# A helical minibinder at the surface of a Campylobacterales globin

A lone tryptophan, the bulkiest residue of the site, lay among the hydrophobic and charged side chains of the target, a globin domain-containing protein from Campylobacterales. All structures and binding effects described here were computed, not measured.

Target sequence: MNEETKAIIKSTAPIIKEHGEAITTAMYKRMFEKYPEAKELFKNAEPDQYKKLANMVYAYAANIDNLDALQSGIDKVAHIHVNVNILPEHYPWVGESLIGAIKEVLGEAATPEILNAWEEAYDFLAKVFIAREEEIYAEQ

Starting binder sequence: DEDFEDLEDLEDLNSPEGLRFFAAYFLYLDTIIFFSDDDDEVKEAERRLKKFAKIFRKVRKRSQ

Here is the predicted structure of the unmutated complex.
């Protein structure tokens, strides 16, 4: 990623963290309205689960210059993804949902420049996961 | 774990809205796996993620 994209991510990360619970709540609220039966999937979810997702987004943003700080978490998730047969084609759908939620919550503050930077950052992170998962698949 | 079996037959899951639903649940489970210090919570999230990924593949195969 270029330095301009990294700068946008760093400058917007506090705003994303401040609105993180609203972003994740909006994603889940729409899911529960469309699919009421999905509430059973989350009935044991702790109130802080939405904050954990926001914290993950913030942790990624805060460490965009040095993803090595996140490496143990990335490795843990990648191994689980391989164990459950996650495929590269799943990643674009997750990205669309995340970017869409950011746009919805930030409204006019979500300029095209900001949204494109976060999309690029997500695509970069997705490639990191995909590459690690391909290594793990090959070791099987 | 009958909570996923009814979802396999939902034709709405082939829609863009259905796929965003799967993405949101995927992100929720990944958040648990990434941040939780509770091994039992992580195991349950992995179990649910495995079932969810299986449903997602069935829905995508039907739409192709």
């Amino acid at each position: 990623m270029n330095e301009e994209t990294k700068a946008i991510i760093k400058s917007t990360a506090p705003i994303i963290k401040e609105h993180g619970e609203a972003i994740t709540t909006a994603m889940y609220k729409r899911m529960f309205e469309k699919y009421p039966e999905a509430k059973e999937l989350f009935k044991n979810a702790e109130p802080d689960q939405y904050k954990k997702l926001a914290n993950m987004v913030y942790a990624y943003a805060a460490n965009i210059d040095n993803l090595d700080a996140l490496q143990s978490g990335i490795d843990k998730v990648a191994h689980i993804h391989v164990n459950v047969n996650i495929l590269p084609e799943h990643y674009p759908w997750v990205g669309e949902s995340l970017i869409g939620a950011i746009k919805e919550v930030l409204g006019e503050a979500a300029t095209p420049e900001i949204l494109n930077a976060w999309e690029e950052a997500y695509d970069f992170l997705a490639k990191v996961f995909i590459a690690r998962e391909e290594e793990i698949y090959a070791e099987q | 774990d009958e909570d996923f079996e009814d979802l396999e037959d939902l034709e709405d899951l082939n829609s863009p809205e259905g796929l965003r639903f799967f993405a949101a649940y995927f992100l929720y489970l990944d958040t648990i796996i990434f941040f939780s210090d509770d091994d039992d919570e992580v195991k349950e999230a992995e179990r649910r993620l495995k079932k969810f990924a299986k449903i997602f593949r069935k829905v995508r195969k039907r739409s192709q």

The binder's central second helix made most of the contacts, flanked by its first and third helices. Each design was made from, and compared with, the best so far, termed the template.

## The central helix

The first design, p.Ala24Leu + p.Thr31Ile + p.Val42Ala, was predicted to bind worse. In the template, Ala24 lay against target Met27 and Tyr28, Thr31 against target Lys52 and Leu53, and Val42 against target Lys76. The variant could not be placed reliably, leaving its contacts unknown.

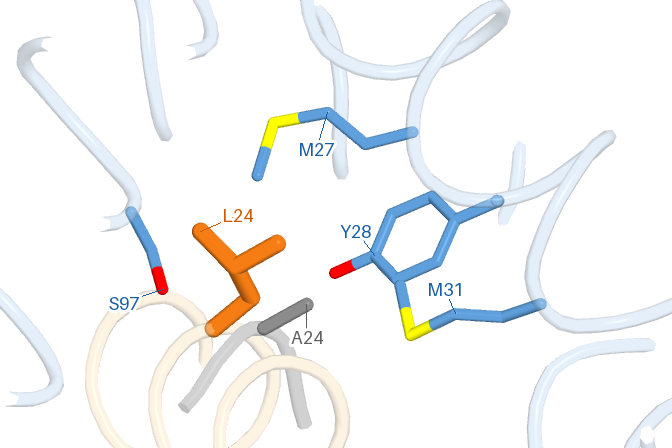
Binder p.Ala24Leu beside target Met27, Tyr28 and Met31, with the old side chain gray, the new one orange and target residues blue. Each close-up shows one of several predicted models, with close polar atoms joined by dashes; only those that persist from model to model count as bonds in the text.

On its own, p.Thr31Ile also reduced predicted binding and yielded no dependable complex. Isoleucine replaces threonine's hydroxyl with an ethyl group, so the space beside target Lys52 and Leu53 may have been too tight. The starting binder remained the template.

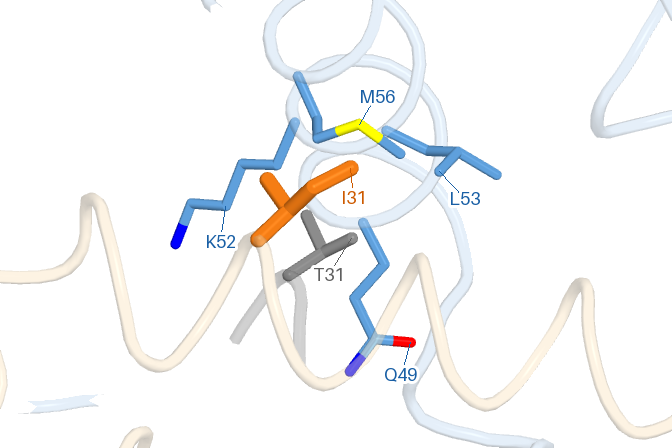
Binder p.Thr31Ile with target Gln49, Lys52, Leu53 and Met56.

With p.Glu17Asp, predicted affinity rose. Glutamate had only grazed target Lys34 and Tyr35, whereas aspartate rested against target Arg30 and formed salt bridges with it and Lys34. The shorter side chain apparently held the same charge in a more useful place, and this design became the template.

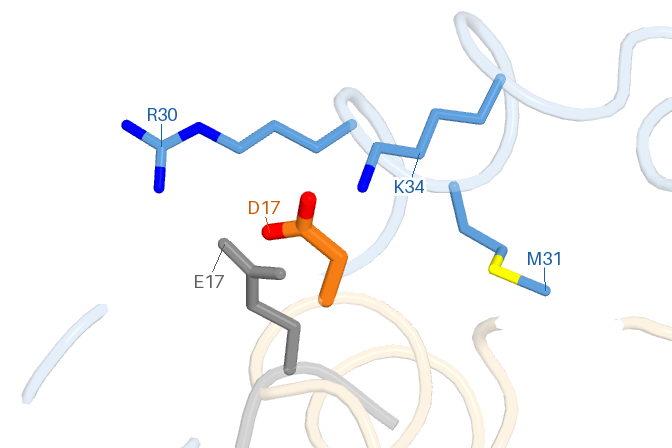
Binder p.Glu17Asp near target Arg30, Met31 and Lys34.

The modelled interface deteriorated sharply with p.Asp30Gln. Binder Asp30 had lain against target His81 and hydrogen-bonded to it, but the variant had no trustworthy placement. Longer, uncharged glutamine probably could not reproduce that pairing, and aspartate was retained.

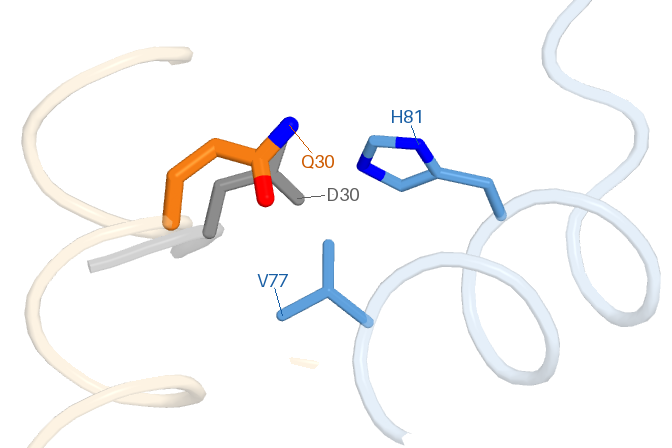
Binder p.Asp30Gln beside target Val77 and His81.

The pair p.Arg20Leu + p.Ala24Leu was inferior by the score and was dropped. Leu20 still met target Met27 and Ser97, but lacked arginine's salt bridge to target Glu104 and hydrogen bond to the backbone of target Ala26. Leu24 added contact with target Leu53. The polar losses may have outweighed this gain, although crowding at position 24 was also possible.

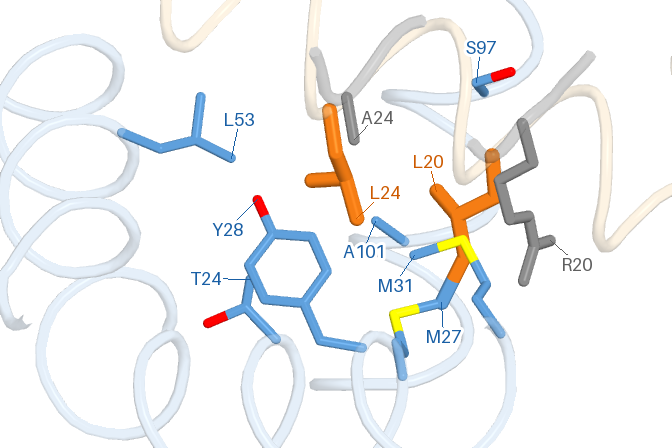
Binder p.Arg20Leu + p.Ala24Leu among target Met27, Tyr28, Leu53 and Ser97.

## The surface from target His81 to Val94

Predicted binding was greatly improved by p.Leu19Lys + p.Phe26Met, and both were carried forward. Lys19 lay against target Trp93 as leucine had, plausibly using its aliphatic stem while exposing its charge. Met26 kept target Ile86 and Val94 but gave up phenylalanine's contact with target His81. A flexible side chain may have eased the fit there, though neither mutation was tested alone.

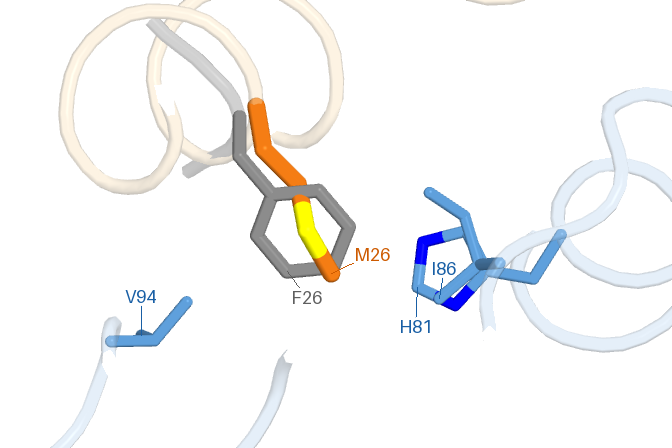
Binder p.Phe26Met with target His81, Ile86 and Val94.

The design p.Asp9Lys + p.Ala53Val was predicted to bind better and became the template. Binder position 9 had no persistent partner in either form. Ala53 had scarcely reached target Val84, whereas valine settled against target Asn85. That added packing was a plausible cause, but the charge reversal could also have contributed.

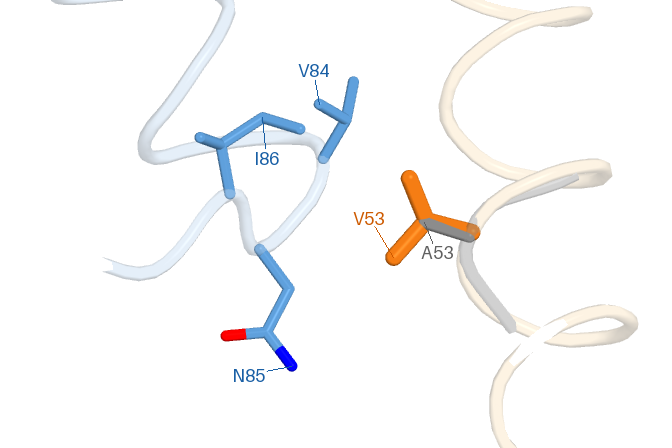
Binder p.Ala53Val near target Val84, Asn85 and Ile86.

With p.Thr31Ala + p.Leu49Phe + p.Lys61Glu, the modelled interface improved again. Ala31 kept target Lys52 and Met56 while losing target Leu53 and a hydrogen bond to target Gln49. Leu49 had touched only target Val84, but the broader phenylalanine also covered target His81 and Ile86, perhaps completing a hydrophobic patch. Position 61 made no lasting contact before or after. All three were kept, their contributions unresolved.

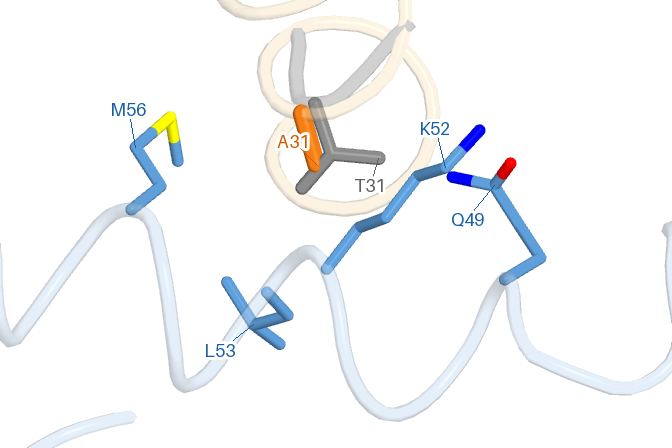
Binder p.Thr31Ala beside target Gln49, Lys52, Leu53 and Met56.

Predicted affinity fell steeply with p.Gly18Ile + p.Phe52Met + p.Phe56Met, leaving the template unchanged. Ile18 lost glycine's backbone hydrogen bond to target Tyr35, possibly because a branched side chain prevented close approach. Met52 no longer reached target Leu41, although Met56 stayed on target Trp93. Either loss could have mattered.

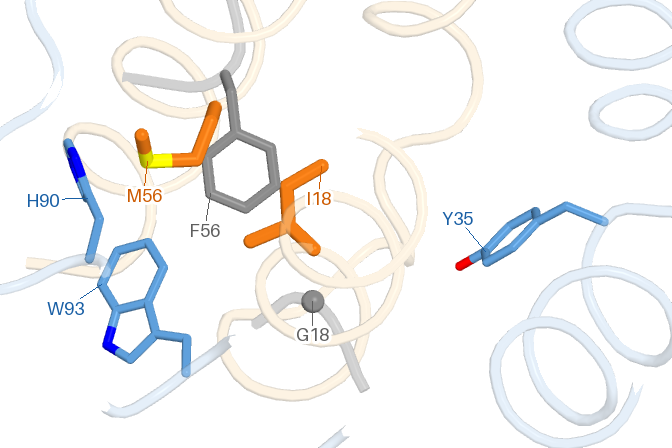
Binder p.Phe56Met + p.Gly18Ile with target Tyr35, His90 and Trp93.

The single mutation p.Arg60Pro was far inferior by the score and was discarded. Arginine had rested on target Trp93; proline did not, and binder Phe56 lost its hold on the same ring. Lacking an amide hydrogen, proline probably disturbed the end of the third helix, which carried both contacts.

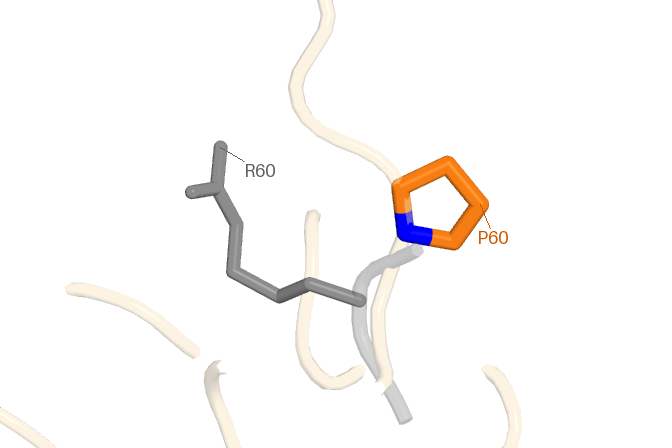
Binder p.Arg60Pro, with the old binder laid onto the new pose and no target residue close enough to draw.

## The polar rim and adjoining core

The design p.Asp3His + p.Leu13Tyr was predicted to bind much worse and was set aside. His3 still touched target Glu40 and removed an unfavorable pairing of negative charges, but forfeited aspartate's salt bridge to target Lys43. In the binder's first loop, Tyr13 lost leucine's contact with target Tyr35, suggesting that the larger ring fitted poorly.

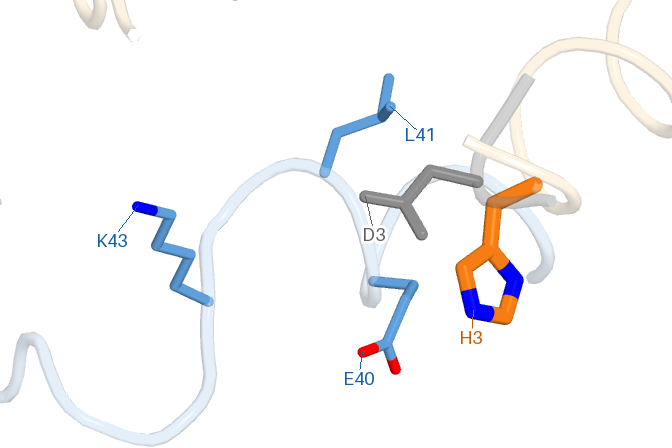
Binder p.Asp3His near target Glu40, Leu41 and Lys43.

For p.Ala23Ile + p.Ile32His, predicted binding was markedly reduced. Ile23 extended alanine's contact with target Val94 to target Trp93 and Ser97. His32 only brushed target Gln49 and Lys52, whereas isoleucine had sat against Gln49. The extra contacts at position 23 may have reflected crowding, or the looser fit at 32 may have dominated. Neither mutation was kept.

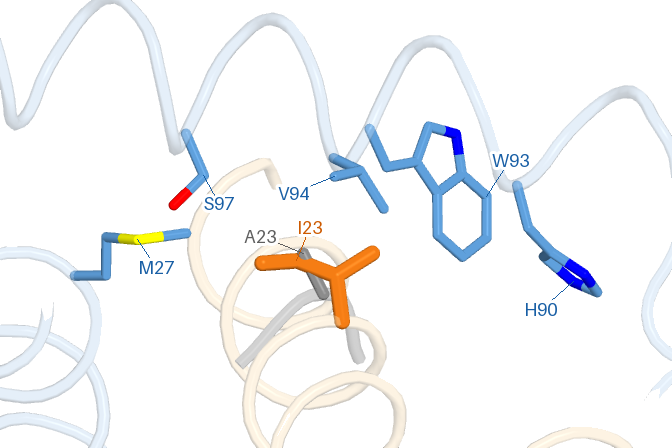
Binder p.Ala23Ile among target Met27, Trp93, Val94 and Ser97.

The modelled interface deteriorated severely with p.Asp6Tyr + p.Ser36Tyr, and the template stood. Binder Asp6 had touched target Glu37, and Ser36, in the second loop, had made a backbone hydrogen bond to target Lys76. Bulky rings may have disrupted these arrangements, but the variant's position was too uncertain to show how.

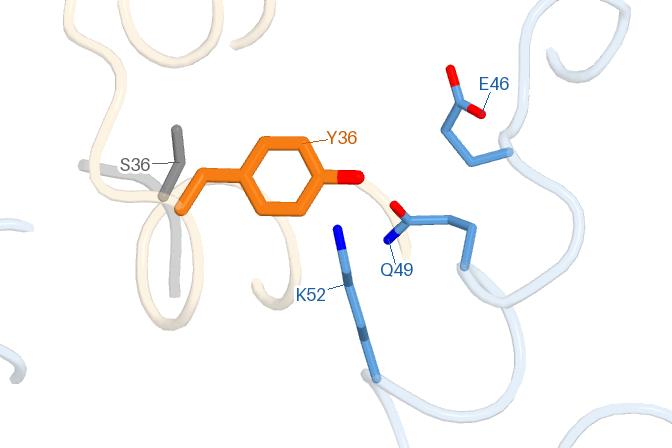
Binder p.Ser36Tyr, laid onto the earlier design's pose, with target Glu46, Gln49 and Lys52.

## The surfaces around target Leu53 and Met31

Combining the reversion p.Ala31Thr with a third-helix mutation, as p.Ala31Thr + p.Val53Ile, lowered predicted affinity. Thr31 kept target Lys52 but exchanged target Met56 for Leu53, while Ile53 moved from target Asn85 to Val84 and Ile86. The result was consistent with limited room at binder position 31, though it did not isolate that effect. Both mutations were dropped.

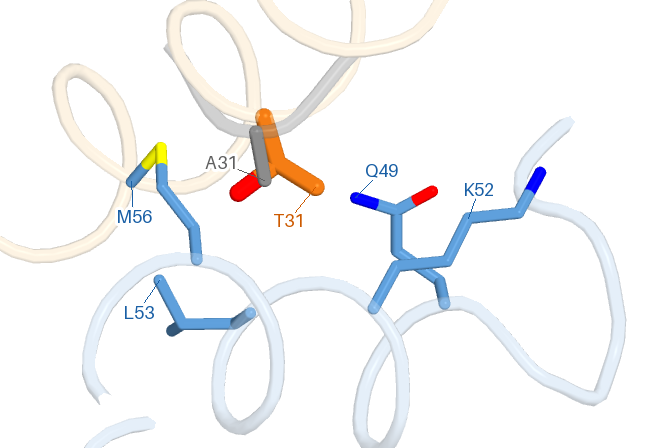
Binder p.Ala31Thr with target Gln49, Lys52, Leu53 and Met56.

Predicted binding was essentially unchanged by p.Phe21Met. Like phenylalanine, methionine touched target Met31, Tyr35, Ala38 and Leu41, although some contacts elsewhere lapsed, including binder Gly18's hydrogen bond. This patch apparently needed hydrophobic bulk more than an aromatic ring. The template kept Phe21.

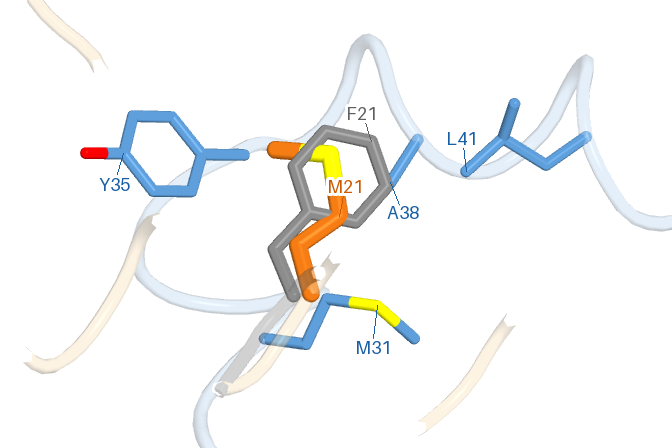
Binder p.Phe21Met among target Met31, Tyr35, Ala38 and Leu41.

With p.Leu27Val, predicted affinity fell sharply, so leucine stayed. It had spanned target Met27, Leu53 and Val94, whereas valine lay against target Gly73 and Lys76 in a different binding arrangement. The shorter, β-branched side chain presumably could not anchor the helix in its former place.

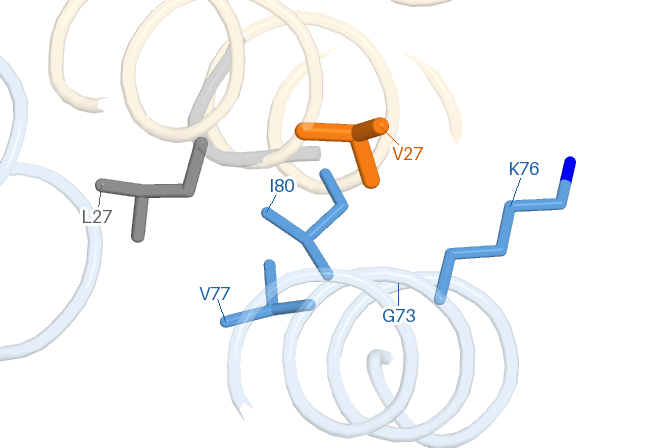
Binder p.Leu27Val, with the old binder laid onto the new pose, near target Gly73, Lys76, Val77 and Ile80.

## The interface as a whole

The best design carried p.Asp9Lys + p.Glu17Asp + p.Leu19Lys + p.Phe26Met + p.Thr31Ala + p.Leu49Phe + p.Ala53Val + p.Lys61Glu. It was predicted to bind far better than the starting binder, through a confidently modelled interface.

Final binder sequence: DEDFEDLEKLEDLNSPDGKRFFAAYMLYLDAIIFFSDDDDEVKEAERRFKKFVKIFRKVRERSQ

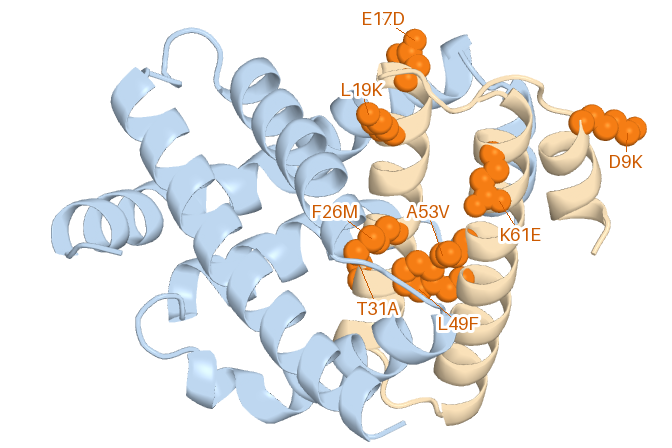
The final complex, with the target pale blue, the binder pale orange and side chains differing from the start as orange spheres.

The predictions favored a closely fitted central helix. Single mutations gave the clearest evidence: leucine at binder position 27 to span the hydrophobic core, aspartate at 30 to pair with target His81, and aspartate at 17 beside target Lys34, although its salt bridges were absent from the final model. Position 21 accepted either phenylalanine or methionine.

Combined mutations suggested, less firmly, alanine at binder positions 23, 24 and 31, lysine at 19, methionine at 26, phenylalanine at 49 and valine at 53. At the margins, binder Leu13 and Gly18 held target Tyr35, while binder Lys19, Phe22, Phe56 and Arg60 gathered around target Trp93.

The predictions disfavored valine at binder position 27, glutamine at 30, isoleucine at 31 and proline at 60, as well as designs that put bulky residues in place of the central helix's glycine or alanines, or tyrosine at loop positions 13 and 36.